A binder for this site on coenzyme PQQ synthesis protein D (PqqD), from Actinomycetes, had to cover aliphatic and aromatic side chains on short strands while accommodating the charged groups and polar backbone around them. Burying the first kind of surface generally pays, whereas burying the second without hydrogen-bond partners carries a cost. All structures and binding predictions here came from computation, not measurement.

Target sequence: METFLRSELELAVTEYGAVLLDLRDGQYWQLSRTAARVVQALRDGRGRDGAVADLTSHFDVAVERARQDVDTLLDELRSAGLAVR

Starting nanobody, numbered sequentially: QVQLQESGGGLVQAGGSLRLSCAASEHKYEIIFMGWFRQAPGKEREFVAAIISSGGITYYADSVKGRFTISRDNAKRTQYLQMSSLKPEDTAVYYCAALIVIGYDEGFEVKYYWGQGTQVTVSS

This is the structural model for those sequences.
């Protein structure tokens, strides 16, 4: 089962990066460009593997490092209550 | 730097309507979100409705869907919340909010600006 973001989260892309906004309470998180890609892959339903592919395609990073970075971000999202397992 | 001014609150009977307005002062920043939150006595502040800057996409809390409509007049830097079919549980202080991006050469900051709130009281 792939990881999905909680409902009522909105990703706003800016020229400087991205902001993940929780529409239920107005809390927000600033995201790096790499984190924004991962979040977008999850929103698109492309899951962990899609996020890894996006990182290796758009950044100069080895696939094993991309997997580690994605898994770290997924754990952070779960800990913040932003992901559905 | 950005100031938000709400208006349109008041006392109304259940089933009635009110229109809230929120005017933003002139500013040079990008607004990525404008919307309304509300806080009833003894409760946490909760989301009501929003317009996302790109595309004019609107979002509504489940408790207000079909009864409230958010809209925006960009020329006046004003957003509106049309509230219809009001219920006593809609009684709250309504806050206008804007989430604003402030860009720097090596990064950016995101910051909320909030209005002072306008009271809406719905009597049964």

The starting design was the first lead. Its CDR3 lay against target Tyr16, Val19, Tyr28 and Gln30, CDR1 against Ala12, Val19, Leu21 and Leu23, and CDR2 against Glu10 and Leu23. Framework residues Phe37 and Phe47 covered the target loop from Leu23 to Gly26. Each variant was built on, and compared with, the current lead.

## Variant 1

L99W, G103M and G107A together were predicted to destabilize the complex. Binder Leu99 had packed against target Tyr28, while both glycines only grazed target Tyr16. Added bulk may have crowded CDR3, but no reliable pose emerged to show this.

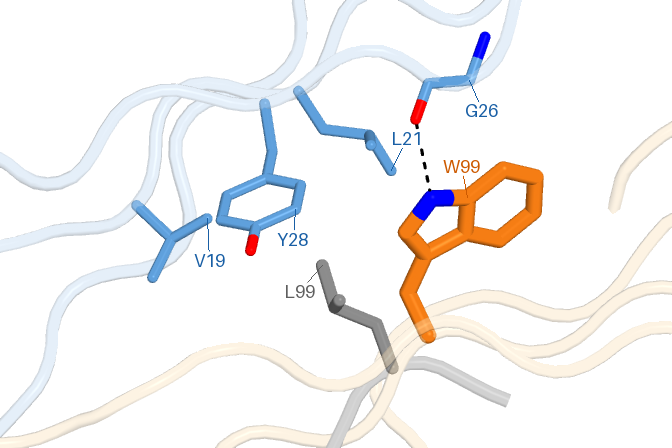
L99W near target Val19, Leu21, Gly26 and Tyr28, with the old side chain gray, the new one orange and target residues blue. Throughout, dashed lines are the polar contacts of just the one model drawn; a bond that most other predictions lack is treated as absent in the text.

## Variant 2

V101A was predicted to be neutral and was not kept. Alanine touched target Tyr16 as valine had, suggesting that this CDR3 contact did not need valine's extra methyl groups.

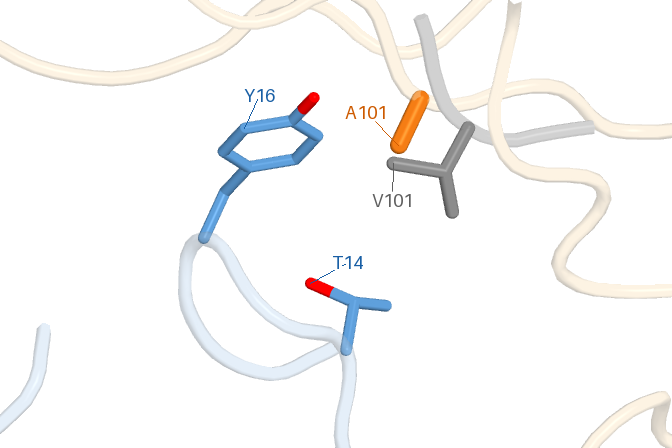
V101A beside target Thr14 and Tyr16.

## Variant 3

V110A was expected to enhance affinity and became the current lead. Valine had contacted target Val19, Tyr28 and Gln30, with a backbone hydrogen bond to Tyr28. Alanine gave up Val19 but added a backbone bond to Gln30, while binder Phe108 gained Val19 packing and its own backbone bond to Gln30. The smaller side chain probably let CDR3 settle closer to the target strand.

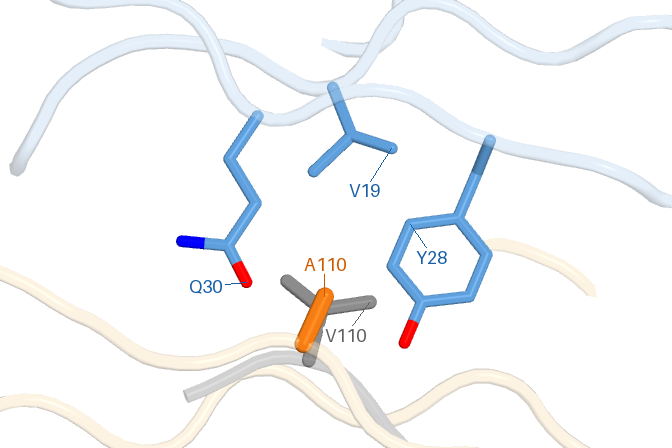
V110A with target Val19, Tyr28 and Gln30.

## Variant 4

The combination of F33M, Y104I, G107F and Y112N was predicted to be strongly deleterious, and its pose was uncertain. Binder Phe33 had covered target Leu21, and binder Tyr112 had packed against target Gly26 and Tyr28 while hydrogen-bonding to the Gly26 backbone. The shorter asparagine would struggle to do both, although any of the four substitutions could have contributed.

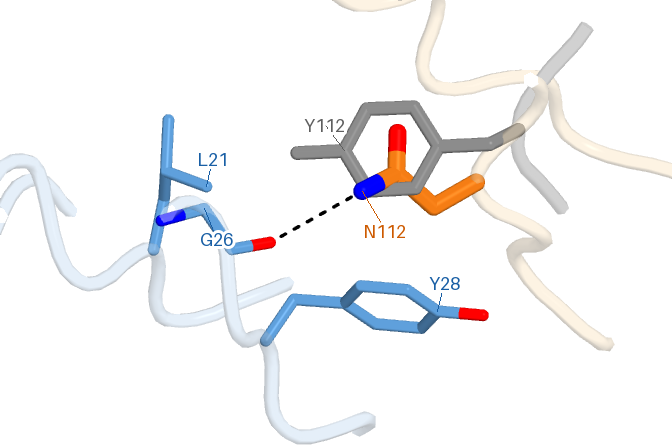
Y112N near target Leu21, Gly26 and Tyr28.

## Variant 5

Y104R, E109F and Y112W were expected to reduce affinity. Binder positions 104 and 109 had been marginal contacts, making the loss of Tyr112's hydroxyl and ring shape a plausible cause. Without a dependable pose, this remained conjecture.

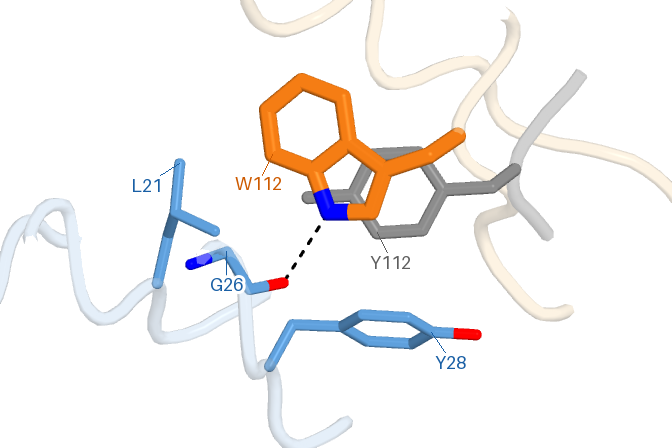
Y112W near target Leu21, Gly26 and Tyr28.

## Variant 6

I32V, I102Y, F108W and E109K were predicted to stabilize the complex, and all four were carried forward. Binder Trp108 retained phenylalanine's contacts with target Tyr16, Gly17, Val19 and Gln30 and added Ala18, while binder Gly103 gained a backbone hydrogen bond to Tyr16. Val32 packed less than isoleucine had, and Tyr102 and Lys109 only brushed the target. The broader indole ring offered a likely explanation, but was never tested alone.

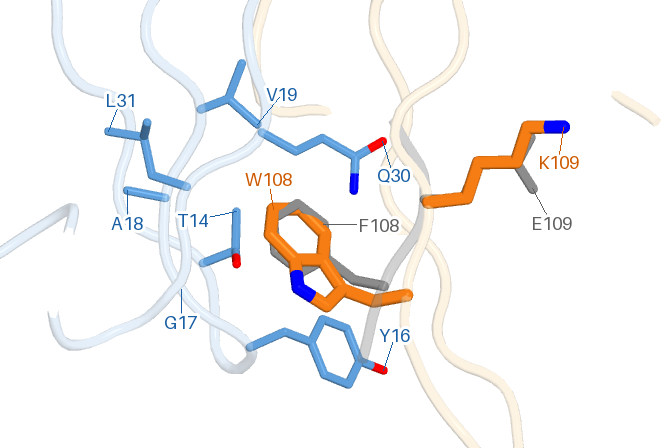
F108W and E109K with target residues including Tyr16, Gly17, Ala18, Val19 and Gln30.

## Variant 7

A110Y alone was predicted to destabilize the complex severely, and no trustworthy pose was found. Binder Ala110 had sat close enough to form backbone hydrogen bonds with target Tyr28 and Gln30. A phenol ring presumably prevented that approach.

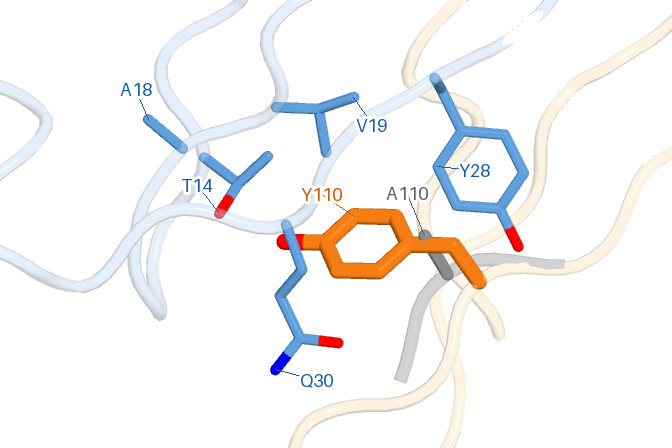
A110Y among target Thr14, Ala18, Val19, Tyr28 and Gln30.

## Variant 8

Together, K28T, I57G and V101A were predicted to be beneficial, giving a new lead. Binder positions 28 and 57 made no consistent target contact before or after, and Ala101 kept valine's contacts with target Thr14 and Tyr16. Elsewhere, binder Glu30 gained a hydrogen bond to the target Glu15 backbone, and binder Val32 packed against target Thr14 and Val19. Since V101A had earlier been neutral, an indirect adjustment of CDR1 may have mattered more.

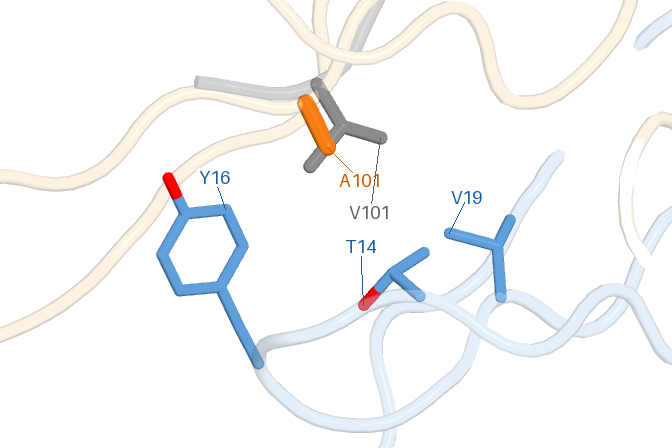
V101A with target Thr14, Tyr16 and Val19.

## Variant 9

S53V, S54I, G55S and Y102F were expected to lower affinity. In CDR2, Ser54 had touched target Val13 and hydrogen-bonded to its backbone, whereas isoleucine only skimmed Val13 and Thr14. The other three positions made little or no contact. Binder Tyr59 gained a hydrogen bond to target Glu10, but binder Phe33 lost target Leu23 and binder Trp108 lost Thr14. The exposed target backbone seemed to suit a small hydrogen-bonding partner.

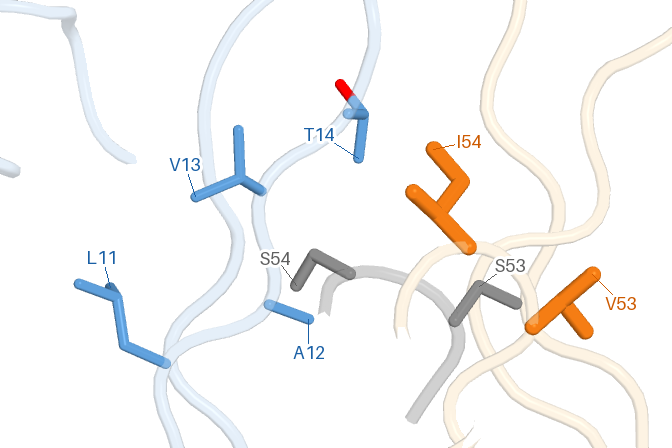
S54I and S53V along target Leu11, Ala12, Val13 and Thr14.

## Variant 10

For S54F, Y59N and A110Y, a large drop in affinity was predicted, with no credible pose. A110Y had been highly deleterious alone, so little could be learned about replacing binder Ser54 or Tyr59, which had packed against target Glu10 and Leu23.

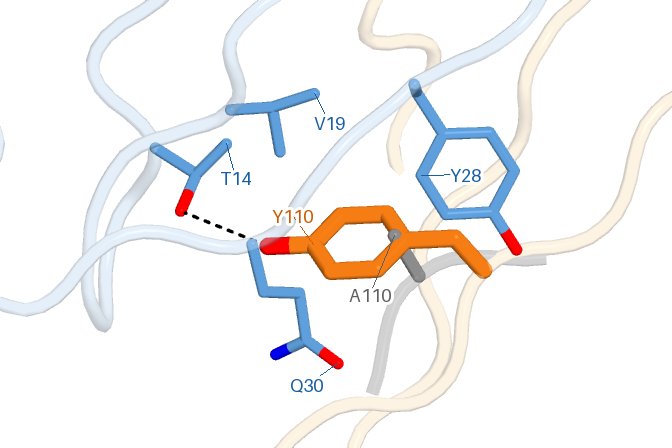
A110Y near target Thr14, Val19, Tyr28 and Gln30.

## Variant 11

E30I, L99P and G103E were predicted to be markedly deleterious, and the variant could not be placed reliably. Binder Glu30 had hydrogen-bonded to the backbone of target Glu15, despite their like charges, and an isoleucine side chain could not do so. Proline may also have distorted CDR3 where binder Leu99 had met target Val19 and Tyr28.

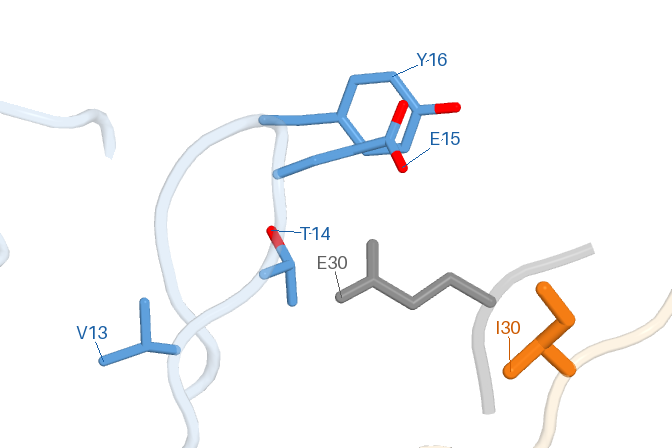
E30I, superimposed on the lead's pose, near target Val13, Thr14, Glu15 and Tyr16.

## Variant 12

S54I, L99I and W108L were expected to reduce affinity sharply. Binder Trp108 had spanned target Thr14, Tyr16 through Val19, and Gln30, a surface probably too wide for leucine. However, the pose was unresolved, and the contacts of binder Ser54 and Leu99 were also at stake.

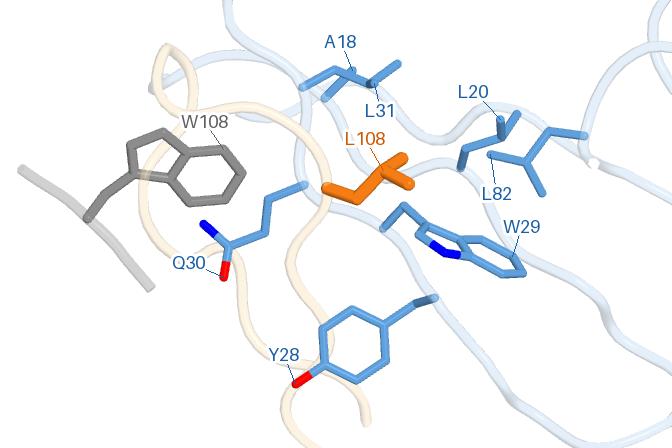
W108L, superimposed on the lead's pose, near target residues including Ala18, Tyr28, Trp29 and Gln30.

## Variant 13

E30D, S54D and K111N were predicted to destabilize the complex greatly, leaving no convincing pose. Binder Lys111 had scarcely reached target Tyr28. Asp30 may have been too short to reach the target Glu15 backbone, and Asp54 placed a charge where serine had bonded to target Val13, on an already acidic stretch.

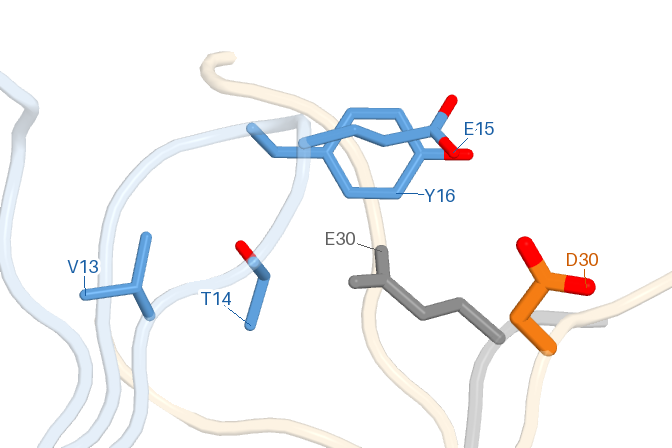
E30D, superimposed on the lead's pose, near target Val13, Thr14, Glu15 and Tyr16.

## Variant 14

G103P was expected to leave affinity essentially unchanged and was not adopted. Proline, which lacks a backbone NH, packed against target Tyr16 instead of hydrogen-bonding to it, and binder Leu99 lost target Val19. The new packing may have offset those losses.

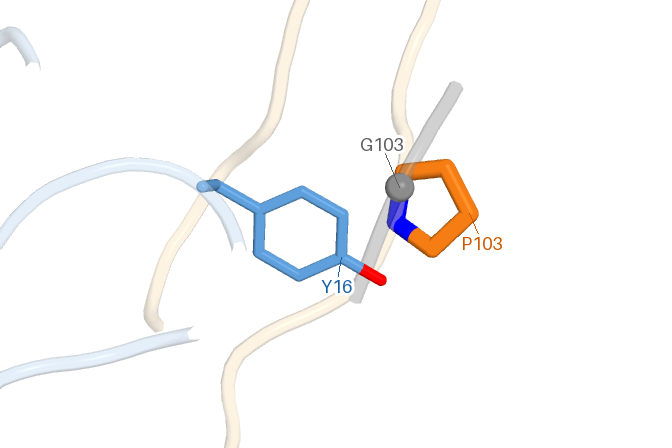
G103P beside target Tyr16.

## Variant 15

Y59K, A101L, A110F and Y112F were predicted to be highly deleterious. Binder Lys59 formed a salt bridge with target Glu10, but lost Leu23 and approached the like-charged target Arg43. Binder Leu101 lost target Tyr16, and binder Glu30 lost its contacts. Phe110 touched more target residues than alanine yet lost the backbone bond to Gln30, while Phe112 gained target Leu21 but lost the bond to Gly26. Extra packing apparently did not repay the missing hydrogen bonds.

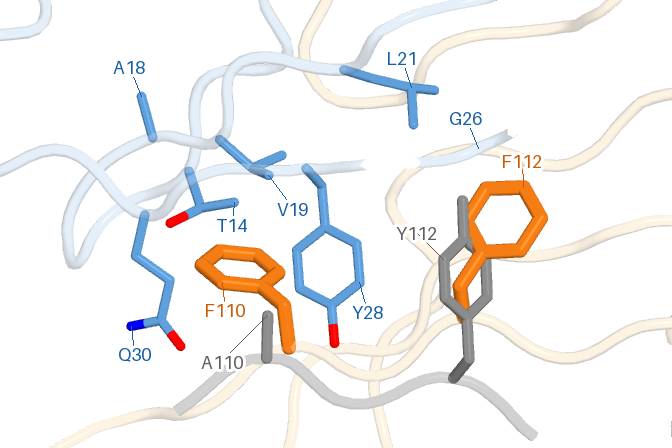
A110F and Y112F with target residues including Val19, Leu21, Gly26, Tyr28 and Gln30.

## Variant 16

On its own, L99E was expected to reduce affinity drastically. Binder Leu99 had rested against target Val19 and Tyr28, where a carboxylate would probably shed water without finding a compensating charge. No reliable pose was available to confirm this.

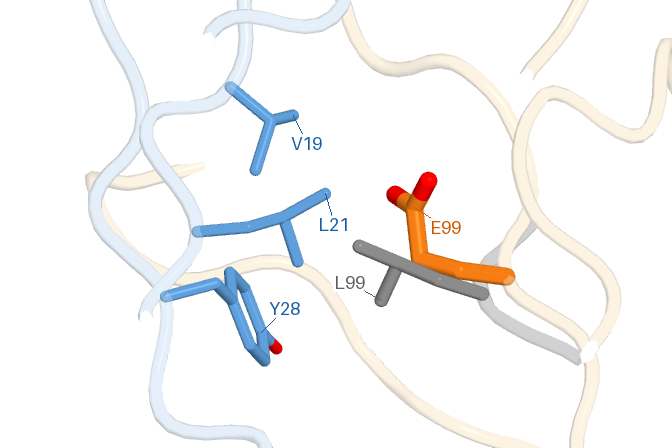
L99E, superimposed on the lead's pose, near target Val19, Leu21 and Tyr28.

## Variant 17

F33L, I100L and K111E were predicted to stabilize the complex and were retained. Binder Leu33 kept target Leu21 but released Leu23, position 100 still made no lasting contact, and position 111 remained at the fringe of target Tyr28. Binder Tyr59 gained a hydrogen bond to target Glu10, while binder Val32, Leu99 and Trp108 each lost some packing. These contacts did not clearly explain the gain.

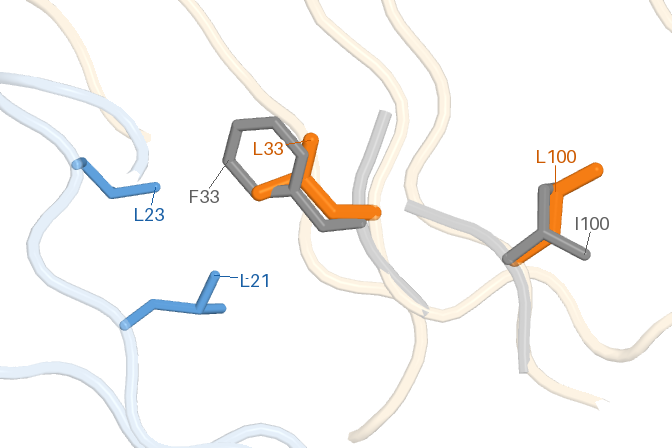
F33L and I100L with target Leu21 and Leu23.

## Variant 18

A large loss of affinity was predicted for I52H, G103M and Y112N, with the pose in doubt. Binder Ile52 had packed against target Glu10, Ala12 and Leu21, a largely nonpolar patch that may suit histidine poorly. The variant also replaced Tyr112, the binder's partner for target Gly26 and Tyr28, so the cause could not be isolated.

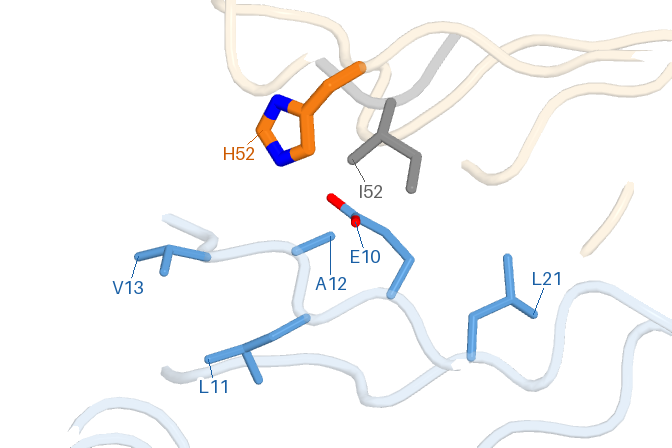
I52H with target Glu10, Leu11, Ala12, Val13 and Leu21.

## Variant 19

M34L, G57S, G103A and K109E were predicted to be neutral overall and were not kept. Binder positions 34 and 57 stayed clear of the target, and position 109 only grazed target Gln30 with either charge. Like proline, Ala103 traded the backbone bond to target Tyr16 for packing, while binder Trp108 regained target Thr14.

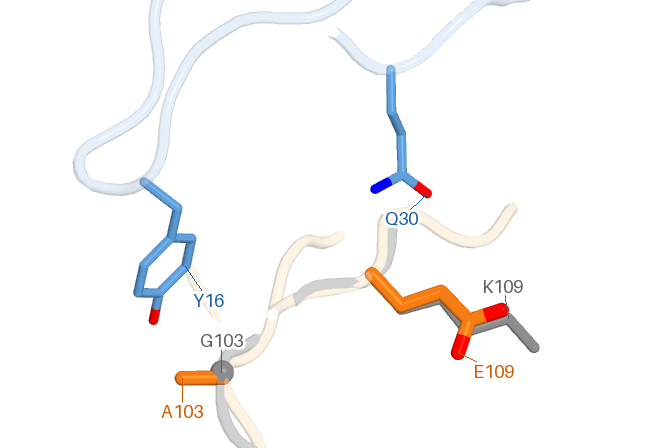
G103A and K109E with target Tyr16 and Gln30.

## The final design and the target's preferences

Variant 17 was the best design, carrying K28T, I32V, F33L, I57G, I100L, V101A, I102Y, F108W, E109K, V110A and K111E. It was predicted to bind far better than the starting nanobody, with moderate confidence in the modelled interface.

Final sequence: QVQLQESGGGLVQAGGSLRLSCAASEHTYEIVLMGWFRQAPGKEREFVAAIISSGGGTYYADSVKGRFTISRDNAKRTQYLQMSSLKPEDTAVYYCAALLAYGYDEGWKAEYYWGQGTQVTVSS

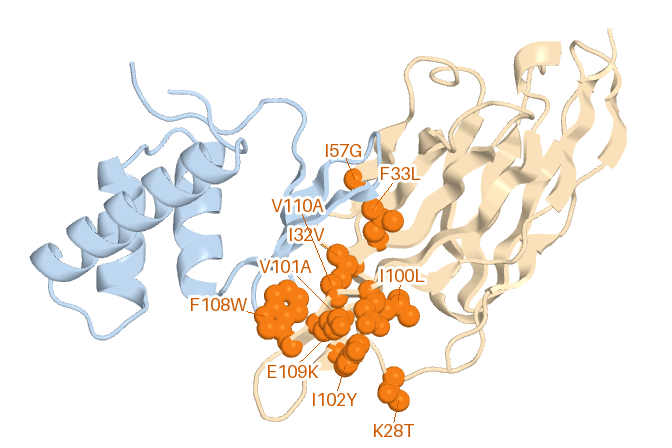
The final complex, with the target pale blue, the binder pale orange and side chains that differ from the start as orange spheres.

The predictions favored a CDR3 lying close against target Tyr28 and Gln30. Single substitutions gave the firmest evidence: binder position 110 did best with a small alanine that allowed backbone hydrogen bonding, and position 99 preferred nonpolar leucine to glutamate. Position 101 needed no more than alanine, and position 103 tolerated glycine, proline or alanine.

Evidence from combined substitutions was less direct. It favored a broad aromatic at binder position 108 over target Tyr16 through Val19, tyrosine at 112 for target Gly26 and Tyr28, and aliphatic residues at 32, 33 and 52 around target Ala12, Val19 and Leu21. Binder Glu30, Ser54 and Tyr59 supplied hydrogen bonds to target Glu15, Val13 and Glu10, respectively, while the untested framework phenylalanines covered the target's Leu23 to Gly26 loop. The predictions argued against aromatic bulk at binder position 110, a negative charge at 99, and giving up hydrogen bonds to the target backbone at positions 54, 110 and 112.